# Antibody Fv design against a Gemmatimonadota TGS domain-containing protein

Target, a TGS domain-containing protein from Gemmatimonadota: MSEAVRIYINGKPLDVEPTATALEAVAVWDETQADAIRSGERMITDSRGIQTANDTVVHNGAIFRIVRARQTAGDDSDYDSL

Starting Fv, numbered sequentially along its heavy (H:) and light (L:) chains: VH: QVQLQESGPGLVKPSETLSLTCTVSGGSVSDDIPLWGWIRQPPGKGLEWIGSIFYDGFTLYNPSLKSRVTISVDTSKNQFSLKMNSMTAADTAVYYCARLNEVYDPDDEYYEYYGFDYWGQGTLVTVSS VL: QSALTQPPSVSGAPGQRVAISCTGSSANIGAGYAVHWYQQLPRTAPKLLIYGNSNRPSGVPDRFSGSQSGTSASLVITGLQPEDEADYFCQSYDRSLNAEVFGTGTKVTVL

This is the structural model for those sequences.
Amino acid sequence: MSEAVRIYINGKPLDVEPTATALEAVAVWDETQADAIRSGERMITDSRGIQTANDTVVHNGAIFRIVRARQTAGDDSDYDSL
Amino acid sequence: QVQLQESGPGLVKPSETLSLTCTVSGGSVSDDIPLWGWIRQPPGKGLEWIGSIFYDGFTLYNPSLKSRVTISVDTSKNQFSLKMNSMTAADTAVYYCARLNEVYDPDDEYYEYYGFDYWGQGTLVTVSS
Amino acid sequence: QSALTQPPSVSGAPGQRVAISCTGSSANIGAGYAVHWYQQLPRTAPKLLIYGNSNRPSGVPDRFSGSQSGTSASLVITGLQPEDEADYFCQSYDRSLNAEVFGTGTKVTVL
Repeated sequence: MSEAVRIYINGKPLDVEPTATALEAVAVWDETQADAIRSGERMITDSRGIQTANDTVVHNGAIFRIVRARQTAGDDSDYDSL
Repeated sequence: QVQLQESGPGLVKPSETLSLTCTVSGGSVSDDIPLWGWIRQPPGKGLEWIGSIFYDGFTLYNPSLKSRVTISVDTSKNQFSLKMNSMTAADTAVYYCARLNEVYDPDDEYYEYYGFDYWGQGTLVTVSS
Repeated sequence: QSALTQPPSVSGAPGQRVAISCTGSSANIGAGYAVHWYQQLPRTAPKLLIYGNSNRPSGVPDRFSGSQSGTSASLVITGLQPEDEADYFCQSYDRSLNAEVFGTGTKVTVL
């Protein structure tokens, strides 16, 4: 039975519960970063900068980046929900 | 400036294993930002991504090749390698190693994504009996 | 079958404008993944031409430009020159395949 899932946050490996969400995994990795995400100061993206929903359930090999959240002003040119 | 160089045999018999190595200079495979990739191109055809590797050995593979491909990194030699089992004539191609890069922008506190910004010169691998 | 489709060839006379389409899906370009473009001159390795949809690396002339809209991207060459005769590939990431995907490739011919 596979119990832990290997993921990557900012290039660093972490083993988490297979039921963990992206935000829960960040909290295990660094609670200060998780707080920044909850406040809207930062956001979780995949390896290519596309936002990952905080409640996304992890999978083995998932890659997350923690970046500054993009605000509405000047933000329309890069990524919208499609 | 980063340079990549493929090395390995140019001829492989059917059903045998291809083994290639990419040597990196002017950069480090132990850096925790870029991925290091293998791409192939059959003669006169398009580009096919085989897989990429992080500095710590974590790999991503093309699903269509995953069952017979292994990519590894040797940080002490500043190299990464490709093994592909069960070669057939359809695997005849030029094999490239390349860096899949991103750069952290401290002013905006996010990553800039650059694609495969450095490529090796390529090595032709022929699968022939 | 490729996740990114390009016309097999386009042609133009010197000085003309050519455009190369790269048609993807909601799993790749449509999900907001950046499109990169590569130029491959005969018998050489591909070279990064455009990254992040529209950015030119140092040394790439401004007659090359890239854009993205919806599930598609475009590379435009203005002022076409004989040395632009090459194969051009788009590339992006596909989250359903968890894979880097290259376009089918376009041969540009200068008449």

All structures and effects on binding here are computed estimates, and none was measured.

## Round 1: H:Y113E

In the model, H:Y113E seemed unfavorable to binding. The CDR-H3 tyrosine had rested against the target's S47, R48 and G49 and hydrogen-bonded to the G49 backbone. With glutamate, the complex could not be placed reliably, perhaps because a charge suited that spot poorly despite the nearby arginine. The starting design remained the template, the best design so far.

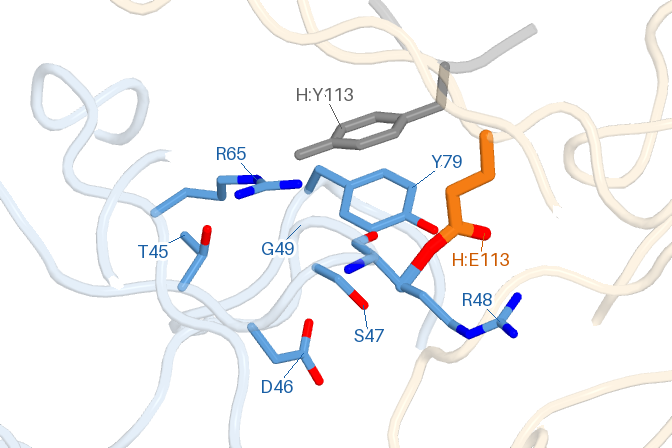
H:Y113E beside target S47, R48 and G49, with the old side chain gray, the new one orange and target residues blue. Here and below, any dashes link polar atoms that lie close in one sampled model; the text follows the consensus of the predictions, so the two can differ.

## Round 2: L:A31Y

L:A31Y left the binder about as potent as the template in the prediction. The CDR-L1 alanine had grazed target I50, and tyrosine leaned on it more fully. The added contact brought no evident benefit, so alanine stayed.

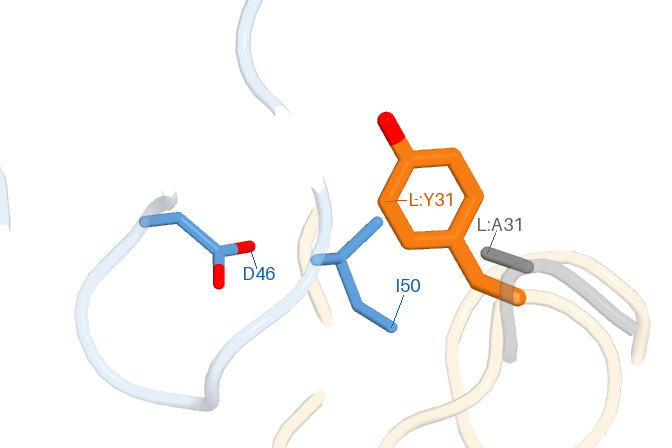
L:A31Y with target D46 and I50.

## Round 3: H:Y111T and L:G32I

Introducing H:Y111T and L:G32I lowered the predicted affinity. H:Y111 in CDR-H3 had covered target R65 and V67, while L:G32 in CDR-L1 had brushed I50. No dependable binding mode emerged. Either losing the ring or crowding the glycine site could have been responsible, and both changes were dropped.

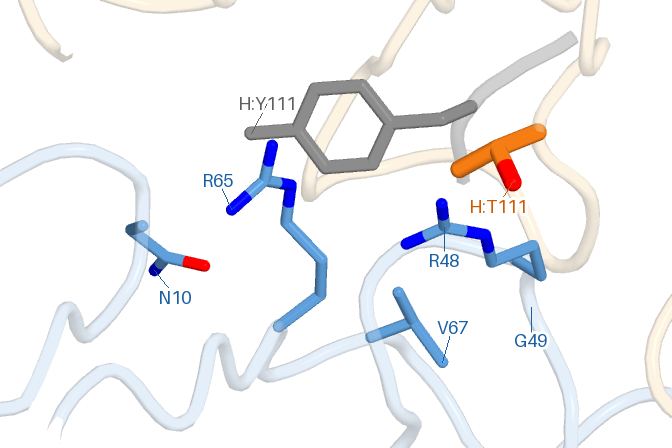
H:Y111T with target N10, R65 and V67.

## Round 4: H:E112Y

With H:E112Y, modelled binding improved. The CDR-H3 glutamate had made no lasting contact, whereas tyrosine lay against D78 and Y79 in the target's tail. The binder repositioned, and H:Y114 reached target L82. A neutral ring probably suited this acidic tail better than another negative charge. This became the template.

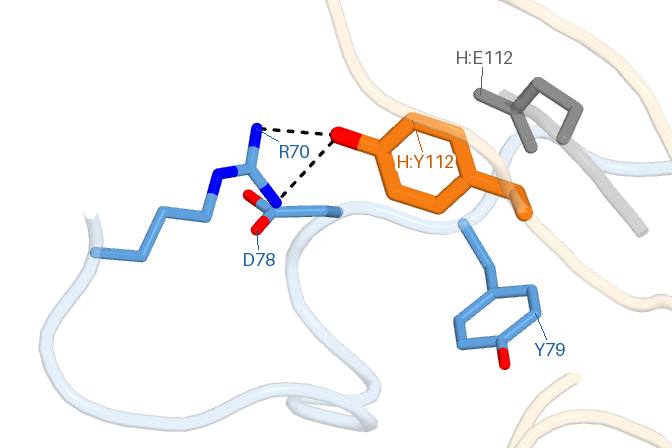
H:E112Y with target R70, D78 and Y79.

## Round 5: H:E109W and H:Y111W

Carrying H:E109W and H:Y111W, the Fv was predicted to bind more weakly than the template. H:E109 in CDR-H3 had formed salt bridges with target R42 and R68 and a backbone-to-backbone hydrogen bond with R68, while H:Y111 had covered R65 and V67. The variant's placement was uncertain, leaving lost charge and excess bulk as possible causes. Neither tryptophan was kept.

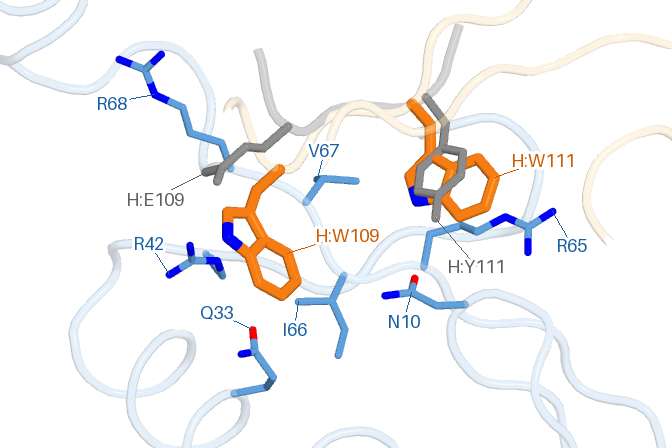
H:E109W and H:Y111W with target R42, R65, V67 and R68.

## Round 6: H:E109F and H:Y112S

Together, H:E109F and H:Y112S appeared highly unfavorable to modelled binding. They removed both the carboxylate that paired with target R42 and R68 and the ring that met D78 and Y79. No trustworthy complex was obtained, their separate effects were unknown, and the template stood.

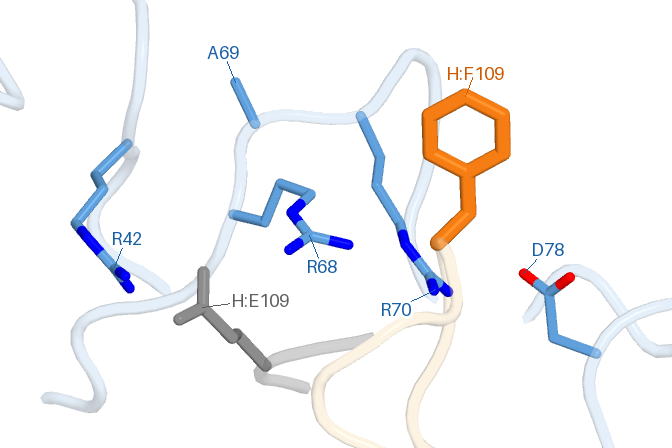
H:E109F laid onto the earlier design's pose, with target R42 and R68.

## Round 7: H:Y112F

H:Y112F made the binder less potent than the template in the prediction. Phenylalanine did not maintain the tyrosine's contacts with target D78 and Y79, although H:Y113 regained its hold on G49. The hydroxyl apparently helped seat the ring in these polar surroundings, so tyrosine was retained.

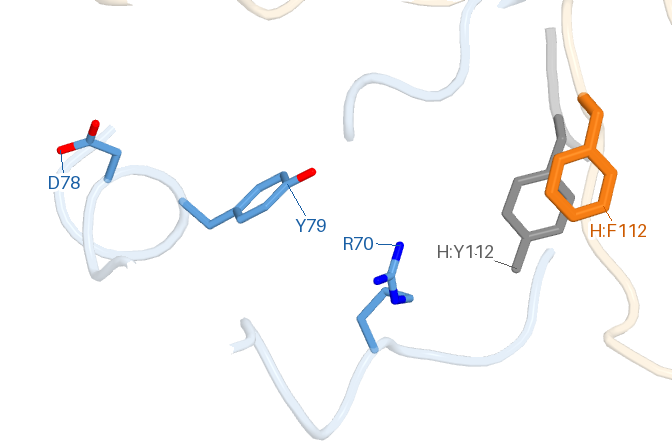
H:Y112F with target R70, D78 and Y79.

## Round 8: L:E100D

Introducing L:E100D raised the predicted affinity. Both acids formed a salt bridge from CDR-L3 to target R48. Elsewhere, H:Y113 settled against G49 and H:Y114 left L82. The shorter aspartate may have held the charge pair with less flexibility, though the contacts did not establish why it helped. It entered the template.

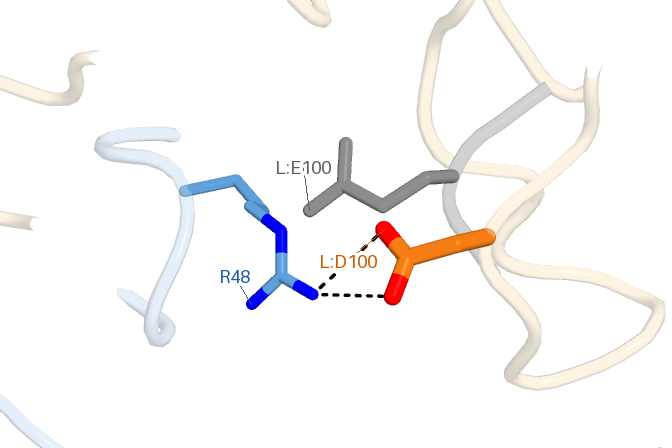
L:E100D with target R48.

## Round 9: H:D32S and H:Y111F

With H:D32S and H:Y111F, computed binding weakened. Serine in CDR-H1 gave up the salt bridge to target K12 and only skimmed G11. Phenylalanine lay against N10, R65 and V67 but lacked the hydrogen bond that H:Y111 made to N10 in this template. Either polar loss could have mattered, and the pair was discarded.

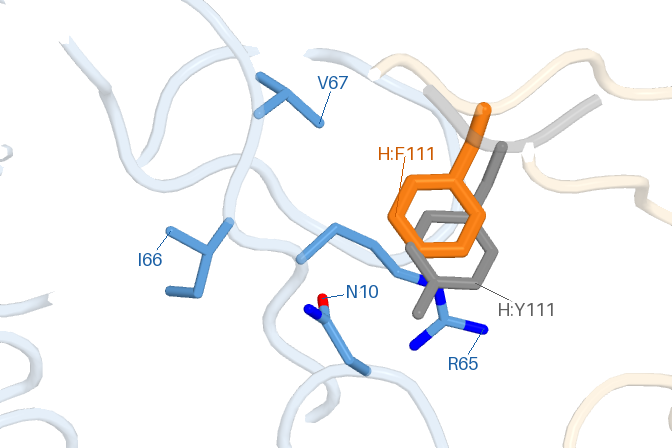
H:Y111F with target N10, R65 and V67.

## Round 10: H:F58S and L:Y33M

Carrying H:F58S and L:Y33M, the Fv was probably a far weaker binder than the template, by prediction. H:F58 in CDR-H2 had spanned target R6, Y8, N60 and G61. L:Y33 in CDR-L1 had hydrogen-bonded to D46 and rested against R48 and I50. Without these rings, the model found no convincing arrangement. Both were restored, their individual importance unresolved.

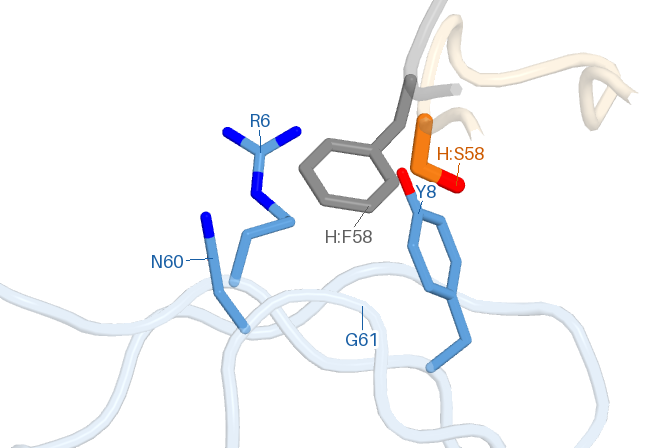
H:F58S laid onto the earlier design's pose, with target R6, Y8, N60 and G61.

## Round 11: H:Y111N

H:Y111N seemed strongly unfavorable to predicted binding and was rejected. Asparagine kept none of the tyrosine's contacts with target N10, R65 and V67. The binder moved, H:E109 lost its R42 salt bridge and R68 backbone bond, and H:Y110 left V67. The ring evidently helped brace its CDR-H3 neighbors, which a small polar group could not do.

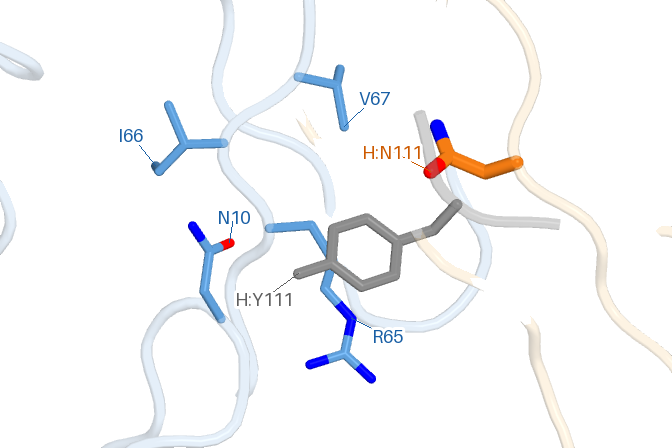
H:Y111N with target N10, R65 and V67.

## Round 12: H:Y111V

H:Y111V rendered the binder much less potent than the template in the model. Valine also failed to engage the target, and as the complex rearranged, H:F54 lost target Y8 and H:F58 lost N60. Hydrophobicity alone was apparently no substitute for the ring's reach and flat face. Tyrosine stayed.

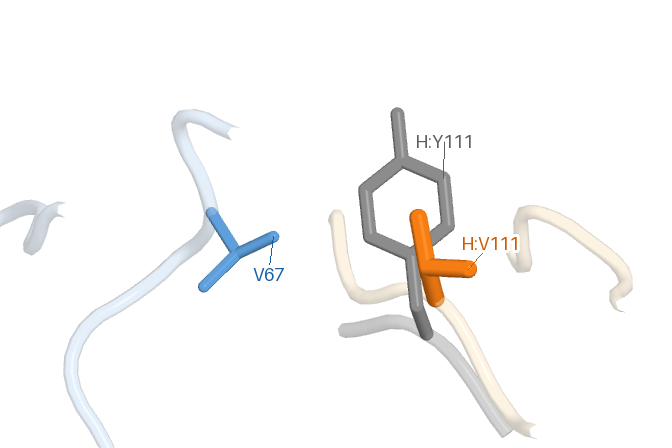
H:Y111V with target V67, the old binder laid onto the new pose.

## Round 13: H:F54L

Introducing H:F54L increased the computed affinity. Leucine in CDR-H2 met target Y8 and I63, just as phenylalanine had. Farther away, H:Y112, H:Y114 and L:Y51 picked up the tail residues Y79, L82 and S81, respectively. The smaller hydrophobe may have let the whole Fv sit better, and it joined the template.

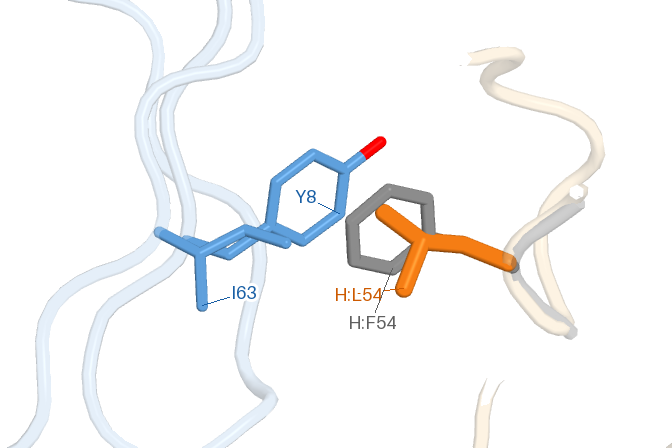
H:F54L with target Y8 and I63, the old binder laid onto the new pose.

## Round 14: H:Y55L

With H:Y55L, predicted binding weakened. The CDR-H2 tyrosine had hydrogen-bonded to the backbone of target G11, which a leucine side chain cannot do. Leucine found no stable partner, and binder contacts with N10, Y79 and L82 also lapsed. The position seemed to need a long polar side chain, and the change was dropped.

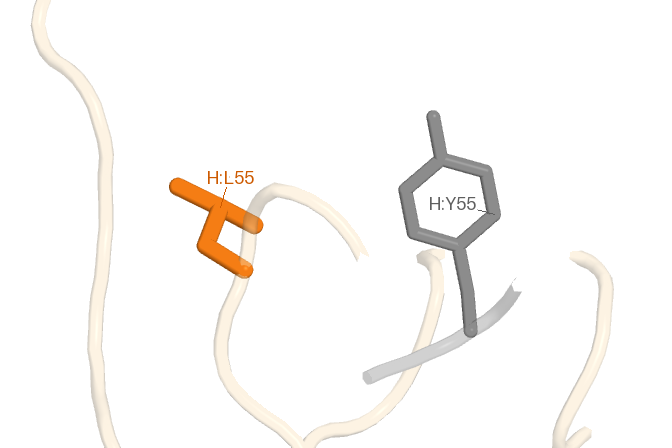
H:Y55L, with the old binder laid onto the new pose and no target residue near enough to draw.

## Round 15: H:F58N

Carrying H:F58N, the Fv was expected to be a weaker binder than the template. Asparagine stayed against target Y8 and G61 and added a hydrogen bond to the G61 backbone, but lost N60. The H:D56 salt bridge to R6 disappeared, as did binder contacts with M43 and S81. The new bond apparently could not replace the ring's broad coverage, so phenylalanine remained.

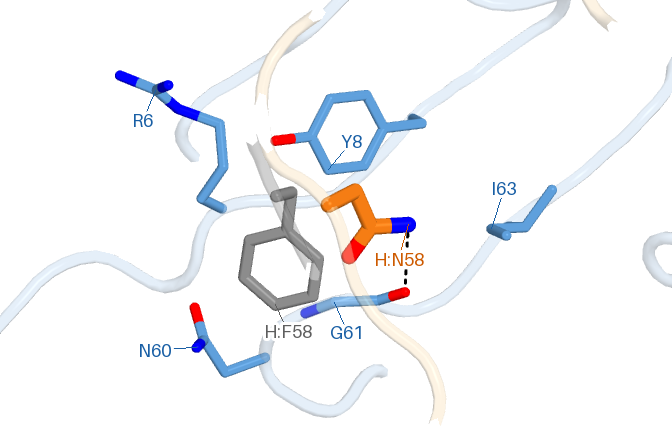
H:F58N with target R6, Y8, N60 and G61.

## Round 16: L:R95T

L:R95T seemed inconsequential for modelled binding. The CDR-L3 arginine had been only marginally in touch with target I50, and threonine stood clear. H:I33 gained contact with R65 while L:Y51 released S81 and L82. The position looked peripheral, and the template was unchanged.

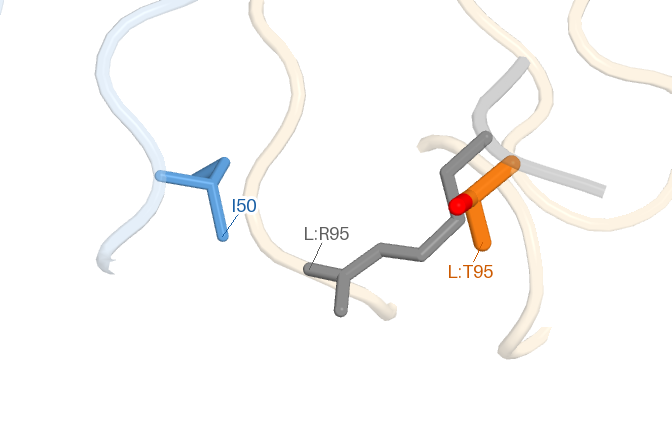
L:R95T with target I50.

## Round 17: H:E109Y and L:G52R

H:E109Y and L:G52R made the binder far less potent than the template in the prediction. Tyrosine kept the backbone bond to target R68 and hydrogen-bonded to R42, but could not form the salt bridges. Arginine in CDR-L2 paired with D78, where glycine had hardly reached the tail. H:L54 lost I63, and H:Y110 lost M43 and V67. The missing acid was a plausible cause, though the arginine might have disturbed the fit. Neither was adopted.

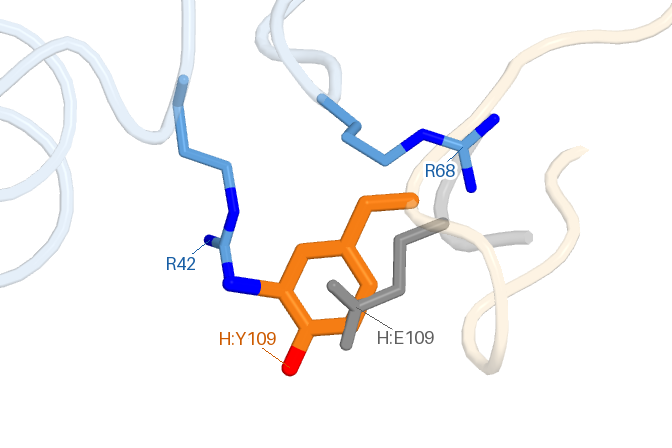
H:E109Y with target R42 and R68.

## Round 18: H:D32S and H:Y113T

Introducing H:D32S and H:Y113T raised the predicted affinity, and both were kept. Serine stayed against target G11 without the K12 salt bridge. Threonine only grazed R48 and Y79, giving up the tyrosine's contacts with S47 and G49 and its backbone bond to Y79. H:E102 reached S47, while H:D108 came near the like-charged D80. These contacts did not readily explain the gain, and neither change could be credited alone.

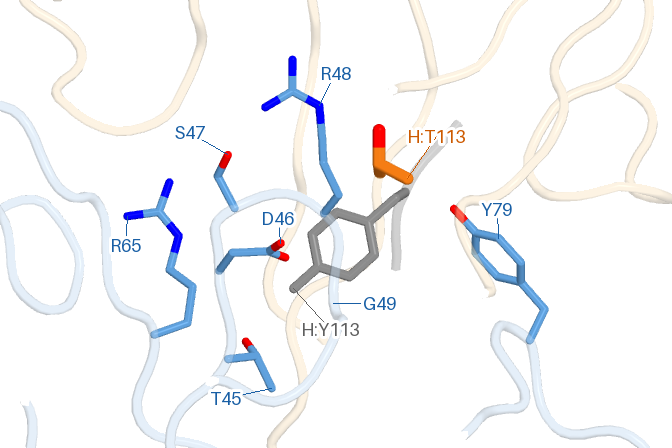
H:Y113T with target S47, R48, G49 and Y79.

## The best design and what the predictions favored

Best design: VH: QVQLQESGPGLVKPSETLSLTCTVSGGSVSDSIPLWGWIRQPPGKGLEWIGSILYDGFTLYNPSLKSRVTISVDTSKNQFSLKMNSMTAADTAVYYCARLNEVYDPDDEYYYTYGFDYWGQGTLVTVSS VL: QSALTQPPSVSGAPGQRVAISCTGSSANIGAGYAVHWYQQLPRTAPKLLIYGNSNRPSGVPDRFSGSQSGTSASLVITGLQPEDEADYFCQSYDRSLNADVFGTGTKVTVL

It carried H:D32S, H:F54L, H:E112Y, H:Y113T and L:E100D. Its interface was modelled with confidence, and it was predicted to bind far better than the starting Fv.

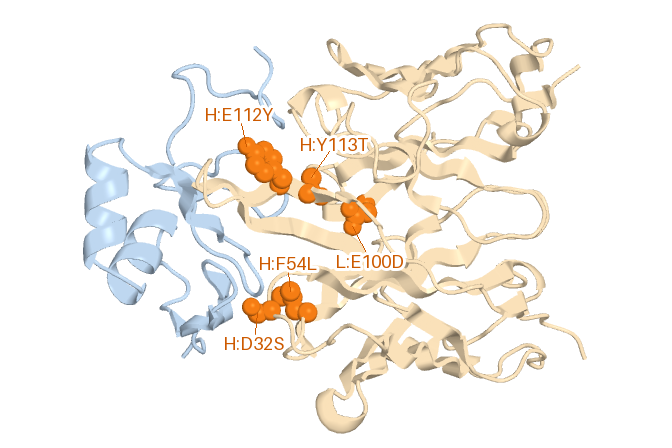
The final complex, with the target pale blue, the binder pale orange and side chains that differ from the start as orange spheres.

The predictions favored acids facing the target's arginines: H:E109 at R42 and R68, and the short L:D100 at R48. H:D56, H:E102 and H:D108 also paired with R6, R65 and R70, respectively, but were never varied.

CDR-H3 tyrosines supplied much of the contact surface. H:Y111 covered N10, R65 and V67, H:Y112 met D78 and Y79 and hydrogen-bonded to R70, and the untested H:Y110 lay against M43 and V67. Around target Y8, the model preferred leucine at H:54 and phenylalanine at H:58, with tyrosine at H:55 reaching the G11 backbone. L:Y33 bonded to D46 and covered R48 and I50.

The predictions argued most clearly against small side chains at H:111, and also against phenylalanine at H:112 and glutamate at H:112 or H:113. Aromatics at H:109 always fared worse, though only tested alongside other changes. Neither the K12 salt bridge nor a ring at H:113 appeared essential, and changes at L:31 and L:95 near I50 made little predicted difference.